A minibinder for a TrmH family RNA methyltransferase from Aquimarina

The target is a TrmH family RNA methyltransferase from Aquimarina, and the sequence used may be a single domain of it.

Target sequence: MQLNHFNTSFPEKKHAVILACDAVNSPANIGGLFRLADSFGIQKLLFGGTLVNVNSARLKRTARATQNWISMEDDLDLVVELKKIIAEGYMPIALEITKNSLALNDLKIPKNIKIVVVLGDEQMGISPQVLEICGTHVHIPMYGKNSSMNVVQAASIALYEITKQLNSYG

Starting binder sequence: MTKREKLEQEVEKVFKEFLKKKIPDLDISKYELVNFPENFPGTADDLKDVEFVLVEDGTIVLTVKVEGLNYRFYMQKKDEEELQ

The predicted pose of the binder on its target:
């Protein structure tokens, strides 16, 4: 029996997880990231190198109003901002296929550690400077001919796994 | 004990000795390594130029640069039940 969406609710929960975006510029993707942040209880969004227009129709269509209450900071120098939040105890995880990346299935999230998940431009990926800072690189294994995945899709898979592990601690 | 578990114990020992010197007032015996980066390519011999930050919540973040990447290790106070 399907539940009525007017009568269905989940317990609200915020995880100590930030999404940091390295040059993610598409309003449709940005709106999707707002929606993901709401769904997974993400603390806030950080946009490096991008001035976000929350009034964009393309952004609003994918964000589904979540842009009105999800915290974000834009037009950031992401190298500076990441160094700051790492010093605050956030463990950086870069979502990128690299020489040293591990499969998401092998990622272990420690109990009681704050997390920043770093996403990159769909074409250029995460900048070398940001990858250097994030020592931990994670990829989602793929089995098709196309070696890229939409950034919102990739983020949703990573956030599901990360929040699953965080919630397993009770 | 696996090779990985042995490496984790050796690295933790090195970090505790390092932190004893850097933070002499801290009782490091009450701390444990709670995160070891799964893709760390080094050995205990690579732990010569360690940097650290003491976070306000008591977490210690140790950073080791190997082959141009910053690998991070996290230490936290043990739960009181684990200190028996």
């Amino acid at each position: 029996m399907q539940l009525n969406h007017f009568n269905t609710s989940f317990p609200e929960k915020k995880h100590a997880v930030i999404l940091a975006c390295d040059a993610v510029n598409s309003p449709a993707n940005i709106g999707g990231l707002f929606r993901l942040a709401d769904s997974f209880g993400i603390q806030k969004l950080l946009f490096g190198g991008t001035l976000v227009n929350v009034n964009s129709a393309r952004l609003k269509r994918t964000a589904r109003a979540t842009q009105n209450w999800i915290s974000m900071e834009d037009d950031l120098d992401l190298v500076v901002e990441l160094k700051k939040i790492i010093a605050e105890g956030y463990m950086p995880i870069a979502l990128e296929i690299t020489k040293n990346s591990l499969a998401l299935n092998d990622l272990k999230i420690p109990k009681n550690i704050k997390i920043v998940v770093v996403l990159g431009d769909e074409q250029m990926g995460i900048s070398p400077q940001v990858l250097e800072i994030c020592g931990t690189h994670v990829h989602i294994p793929m089995y098709g001919k196309n070696s890229s995945m939409n950034v919102v899709q990739a983020a949703s898979i990573a956030l599901y796994e990360i929040t699953k592990q965080l919630n397993s601690y009770g | 004990m696996t090779k990985r578990e042995k490496l984790e114990q050796e690295v933790e020992k090195v970090f505790k000795e390092f932190l004893k010197k850097k933070i002499p007032d801290l009782d490091i015996s009450k701390y444990e390594l709670v995160n070891f980066p799964e893709n760390f390519p080094g050995t205990a011999d690579d732990l010569k130029d360690v940097e650290f930050v003491l976070v306000e919540d008591g977490t210690i973040v140790l950073t080791v640069k190997v082959e141009g990447l910053n690998y991070r290790f996290y230490m936290q106070k043990k739960d009181e039940e684990e200190l028996q």

Every structure and every effect on binding described here was computed by a structure prediction model; none was measured in a laboratory.

The first variant carried valine 34 to leucine, on the binder's first strand. Had this mutation been adopted, the target was predicted to be held about equally tightly, so the parent sequence stayed as it was. Val34 rested against the target's Ile113, a loop residue, and Leu34 did the same. Both side chains are greasy and suit a greasy neighbor, which may be why the exchange was nearly neutral. The binder's Gln76 lost its own contact with Ile113, with no clear cost.

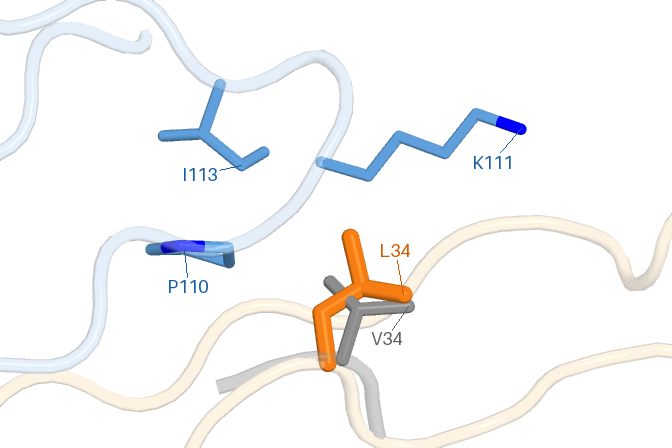
Valine 34 to leucine, with the old side chain in gray, the new one in orange and the target's Pro110, Lys111 and Ile113 in blue. The close-ups each come from a single predicted structure, whose polar contacts are dashed; only those that persist from model to model count as bonds in the text.

The next variant carried tyrosine 74 to methionine, on the fourth strand. The complex between the target and this variant was predicted to bind far less tightly than the parent, and the mutation was dropped. Tyr74 had lain against the target's Met91 and Ile113. With methionine there, the model no longer placed the binder reliably, so there are no new contacts to compare. Methionine is also hydrophobic, but it is flexible and has no aromatic ring, and that missing ring is a plausible reason for the loss.

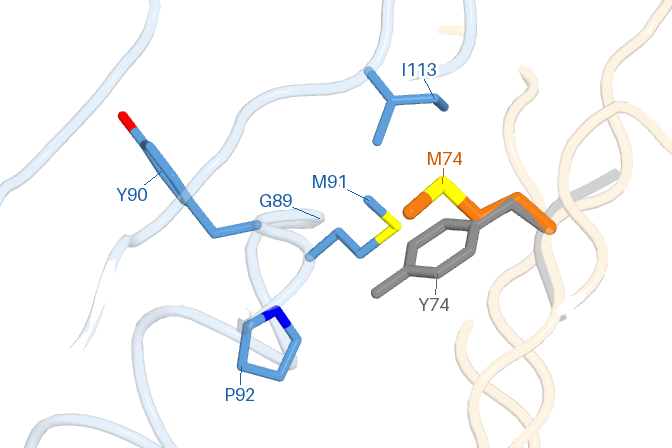
Tyrosine 74 to methionine, laid onto the earlier design's pose, with the target's Gly89, Tyr90, Met91, Pro92 and Ile113.

Glycine 68 to methionine came next, in a binder loop at the edge of the interface. Introducing this mutation was predicted to leave affinity for the target about the same, and the parent sequence was kept. Gly68 had only a marginal contact with the target's Glu132, and Met68 had no more than that. The longer side chain apparently found nothing useful to touch, which would fit the flat result.

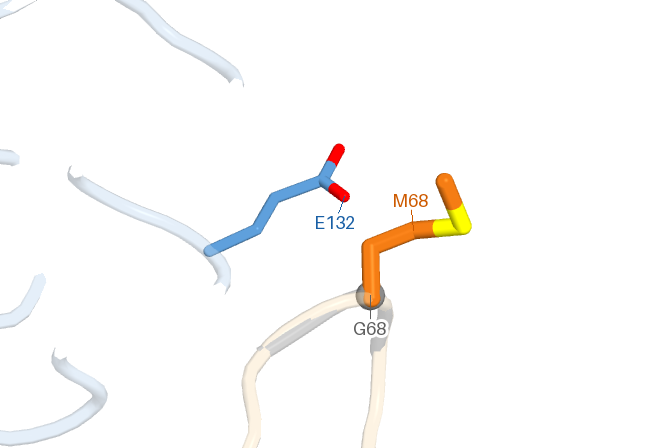
Glycine 68 to methionine, beside the target's Glu132.

The following variant carried arginine 72 to histidine, on the fourth strand. It was predicted to bind the target better than the parent, and it became the new parent sequence. Arg72 had lain against the target's Ile86 and hydrogen-bonded to the backbone of Ile133. His72 kept both contacts and added one with Pro92. Nearby, the binder's Leu69 reached Glu132, Asn70 reached Ile133 and Tyr71 reached Gly135, although Asn70 gave up a side-chain hydrogen bond to the backbone of Glu132. A likely reason for the gain is that histidine offers a compact aromatic ring for the hydrophobic neighbors while remaining polar enough to hydrogen-bond.

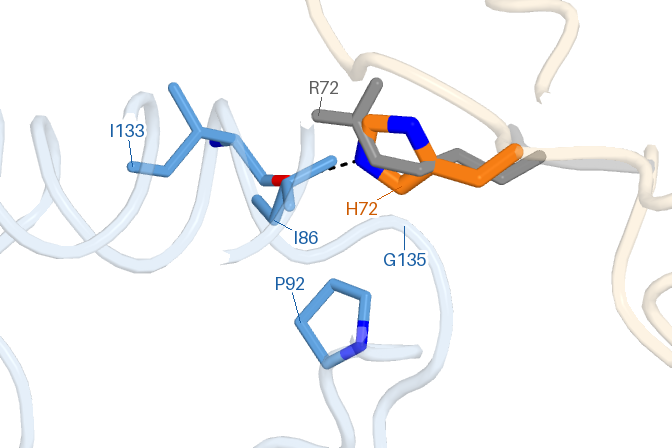
Arginine 72 to histidine, with the target's Ile86, Pro92, Ile133 and Gly135.

On the second strand, valine 53 was then changed to leucine. With this mutation in place, the target was predicted to be held more weakly, and the parent sequence, now with His72, was retained. Val53 touched Ala87 on a target helix, and Leu53 touched the same residue, so the listed contacts do not explain the loss. Leucine is the larger of the two, and it may simply fit less comfortably here, but that is only a guess.

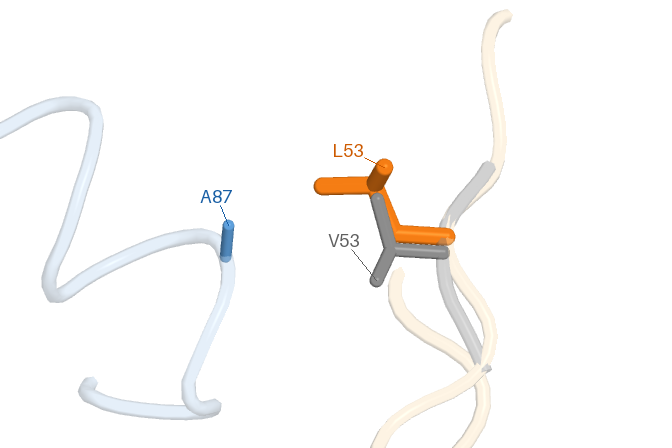
Valine 53 to leucine, facing the target's Ala87.

Position 72 was revisited with histidine 72 to asparagine. The complex between the target and this variant was predicted to bind less tightly than the parent, so histidine stayed. Where His72 had lain against Ile86 and Pro92 and hydrogen-bonded to the backbone of Ile133, Asn72 made only faint contact with all three, and the hydrogen bond was gone. The binder's Gln76 also lost its contact with Ile113. Asparagine is polar but small and has no ring, so it probably could not cover the hydrophobic surface that histidine had covered.

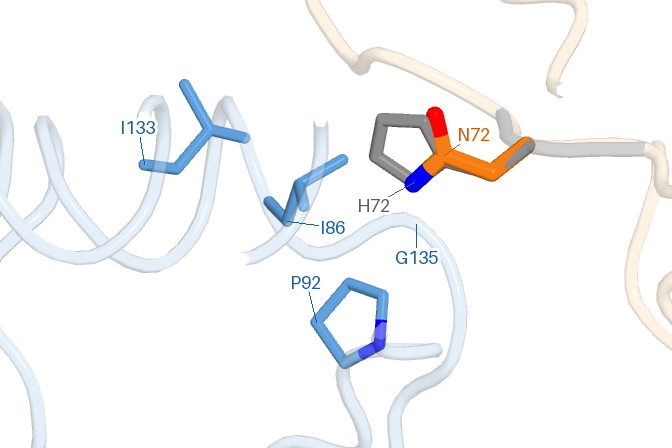
Histidine 72 to asparagine, with the target's Ile86, Pro92, Ile133 and Gly135.

Attention then moved to a binder loop, with glutamate 38 to arginine. Introducing this mutation was predicted to keep affinity for the target about level, and the parent sequence did not change. Glu38 had rested against the target's Leu102. Arg38 left that residue and made slight contact with Asp106 instead. Arginine and aspartate carry opposite charges, so the new neighbor is a reasonable one, and it may have offset the lost contact with Leu102.

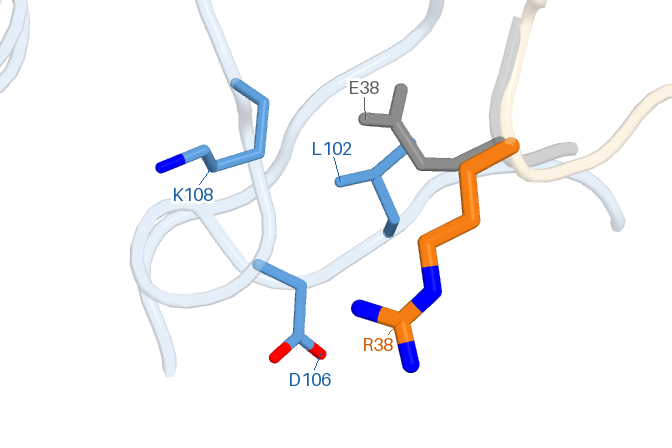
Glutamate 38 to arginine, with the target's Leu102, Asp106 and Lys108.

The same position was tried again with glutamate 38 to leucine. This variant was predicted to bind the target about as well as the parent, and glutamate was kept. Leu38 held the contact with Leu102 and added one with Asp106. A greasy side chain suits Leu102 but has little to offer a charged aspartate, which may be why the extra contact brought no visible gain. Acidic, basic and hydrophobic side chains had now all given similar predictions here.

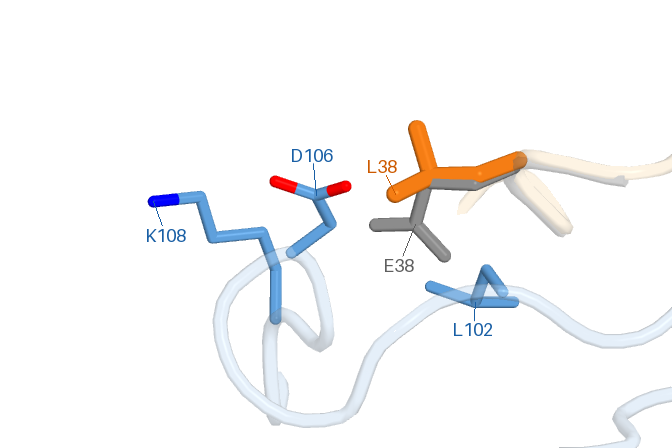
Glutamate 38 to leucine, with the target's Leu102, Asp106 and Lys108.

Asparagine 70 to leucine followed, on the fourth strand. Had it been adopted, the target was predicted to be held about equally tightly, and the parent sequence stood. In the parent, the backbone of residue 70 hydrogen-bonded to the backbones of the target's Glu132 and Gly135, while the side chain lay against Ile133. Leu70 kept all of this. Because the hydrogen bonds come from the backbone, they do not depend directly on which side chain is present, and that probably accounts for the tolerance.

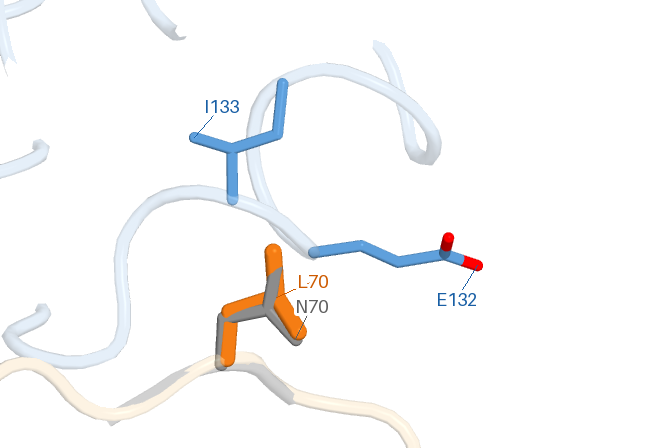
Asparagine 70 to leucine, with the target's Glu132 and Ile133.

The loop glycine was then tested a second time, as glycine 68 to leucine. The complex between the target and this variant was predicted to bind far less tightly than the parent, and glycine was kept. The model no longer gave a dependable placement of the binder. Gly68 had hardly met the target, so lost contacts cannot explain so large a drop, and methionine at this same position had been tolerated. The cause may lie within the binder itself, but nothing in the contacts settles it.

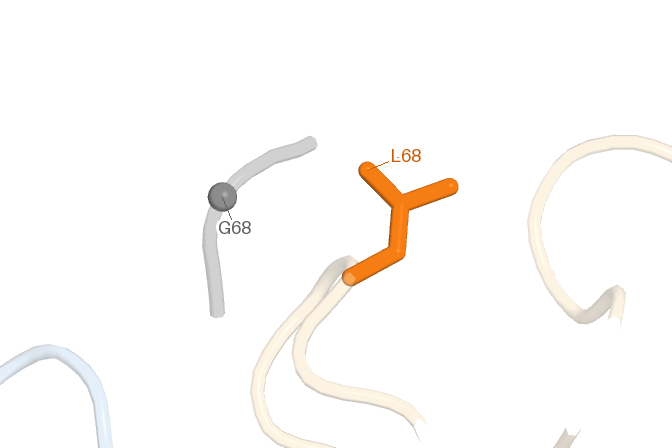
Glycine 68 to leucine, laid onto the earlier design's pose, where no target residue is close enough to be drawn.

Position 72 came up once more, with histidine 72 to phenylalanine. Introducing this mutation was predicted to lower affinity for the target sharply, and histidine again stayed. Phe72 still lay against Ile86 and Pro92 and also touched Ile133, but the hydrogen bond to the backbone of Ile133 was gone. Elsewhere, the binder's Lys65 lost its salt bridge with Glu132, and Tyr71 lost its contact with Gly135. Phenylalanine has a ring but no polar group, so hydrophobic contact alone was apparently not enough at this position.

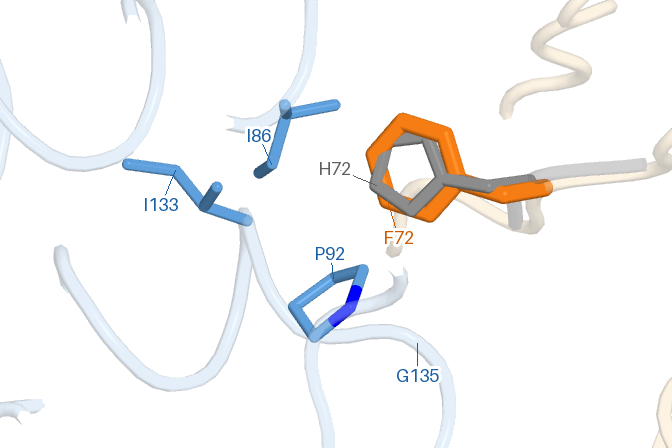
Histidine 72 to phenylalanine, with the target's Ile86, Pro92, Ile133 and Gly135.

Tyrosine 74 to aspartate was the next mutation. The variant was predicted to bind the target far worse than the parent, which kept its tyrosine. In the parent of this stage, Tyr74 hydrogen-bonded to the backbone of the target's Tyr90 and lay against Met91 and Ile113. With aspartate, the model again failed to settle on a reliable placement. A small, charged side chain is a poor partner for methionine and isoleucine, which is the likeliest explanation.

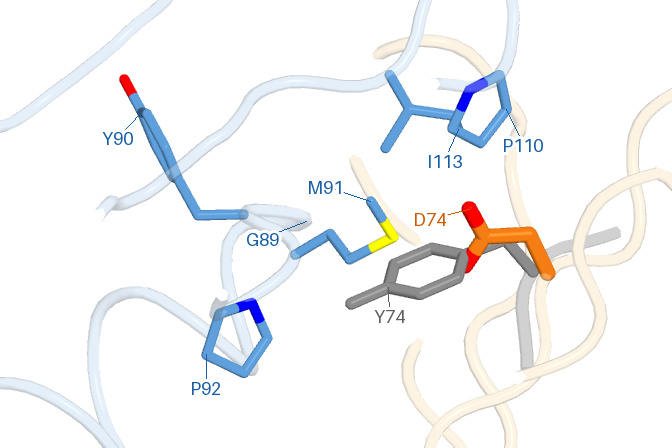
Tyrosine 74 to aspartate, laid onto the earlier design's pose, with the target's Gly89, Tyr90, Met91, Pro92, Pro110 and Ile113.

On the first strand, asparagine 35 was changed to tyrosine. With this mutation, the target was predicted to be held more tightly, and the variant became the new parent sequence, now carrying both Tyr35 and His72. Asn35 had touched only Pro110. Tyr35 kept that contact, added Met91 and formed a hydrogen bond with Thr136. The larger aromatic side chain probably helped by covering more hydrophobic surface while its hydroxyl gave it a polar partner.

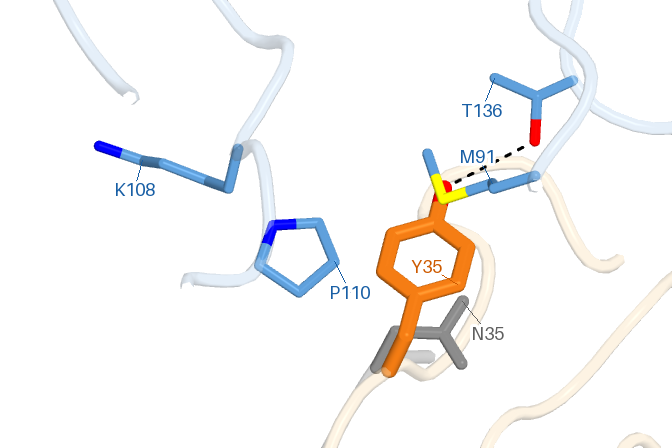
Asparagine 35 to tyrosine, with the target's Met91, Lys108, Pro110 and Thr136.

Valine 50 to isoleucine was then tried in a binder loop. The complex between the target and this variant was predicted to bind about as tightly as the parent, which was left unchanged. Neither side chain had a lasting contact with the target. The exchange is also a mild one, between two hydrophobic residues of similar shape, so a flat result is unsurprising.

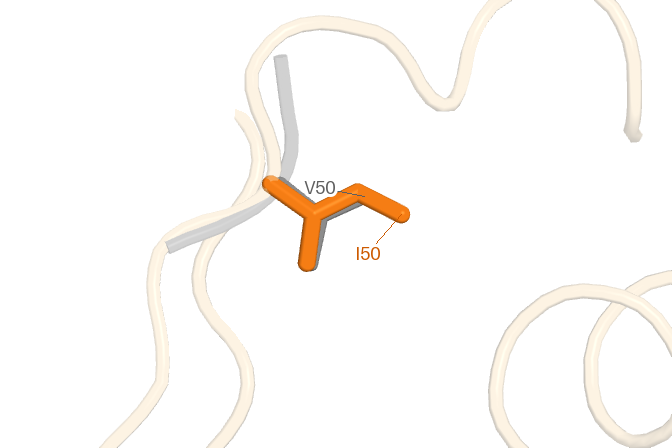
Valine 50 to isoleucine, where no target residue is close enough to be drawn.

The next variant carried tyrosine 74 to phenylalanine, which removes only the hydroxyl. Introducing it was predicted to keep affinity for the target about the same, and tyrosine was retained. Tyr74 had hydrogen-bonded to the backbone of Tyr90 and lain against Tyr90, Met91 and Ile113. Phe74 lost the hydrogen bond, kept the other contacts and added Gly89. The binder's Val34 and Gln76 both lost contact with Ile113. The aromatic ring therefore seems to matter more here than the hydroxyl.

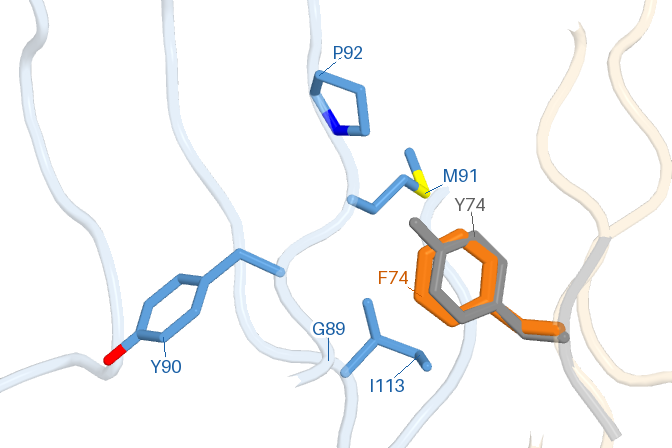
Tyrosine 74 to phenylalanine, with the target's Gly89, Tyr90, Met91, Pro92 and Ile113.

Glutamate 80 to proline, in a loop near the binder's end, was also examined. This variant was predicted to bind the target about as well as the parent, and the parent sequence was kept. Neither residue had a lasting contact with the target, which fits the lack of effect.

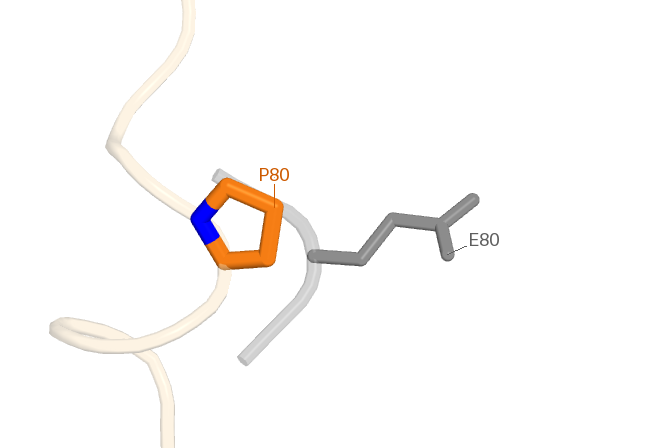
Glutamate 80 to proline, where no target residue is close enough to be drawn.

That was the last variant. The best design overall is the parent sequence carrying arginine 72 to histidine and asparagine 35 to tyrosine, and it was predicted to bind far better than the starting binder.

Final binder sequence: MTKREKLEQEVEKVFKEFLKKKIPDLDISKYELVYFPENFPGTADDLKDVEFVLVEDGTIVLTVKVEGLNYHFYMQKKDEEELQ

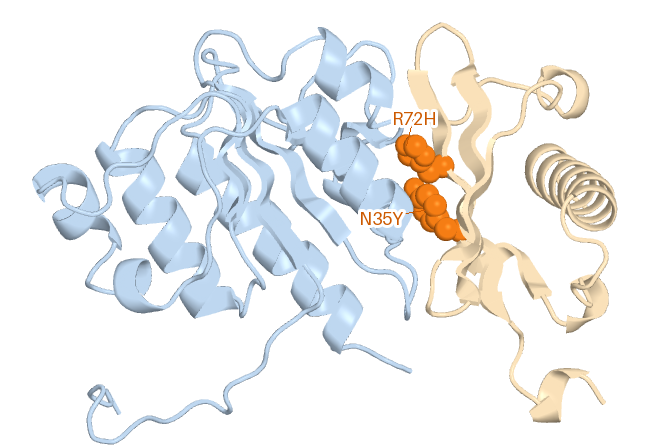
The whole final complex, with the target in pale blue, the binder in pale orange and the side chains that differ from the start as orange spheres.

Taken together, the predictions favor a binder that sets polar aromatic side chains against this target's mostly hydrophobic surface. Position 72 appears to need both a ring and a polar group: histidine did better than arginine, asparagine lost contact with the surface, and phenylalanine lost the hydrogen bond to Ile133. Position 74 calls for an aromatic residue beside Met91 and Ile113. Tyrosine and phenylalanine were predicted to serve about equally well, while methionine and aspartate are best avoided. At position 35, tyrosine is favored over asparagine, with Met91, Pro110 and Thr136 as its partners.

Valine is the safer choice at position 53, although the contacts do not show why leucine was worse. Position 68 should stay glycine, since leucine was predicted to be very harmful and methionine brought no gain. Positions 34, 38 and 70 tolerated the changes tried, and the backbone pairing at 70 with Glu132 and Gly135 survived its mutation. Lys65, opposite Glu132, was never varied, but its salt bridge pairs opposite charges and is sensible to keep. Positions 50 and 80, which lie away from the target, offered no predicted improvement with the mutations tested.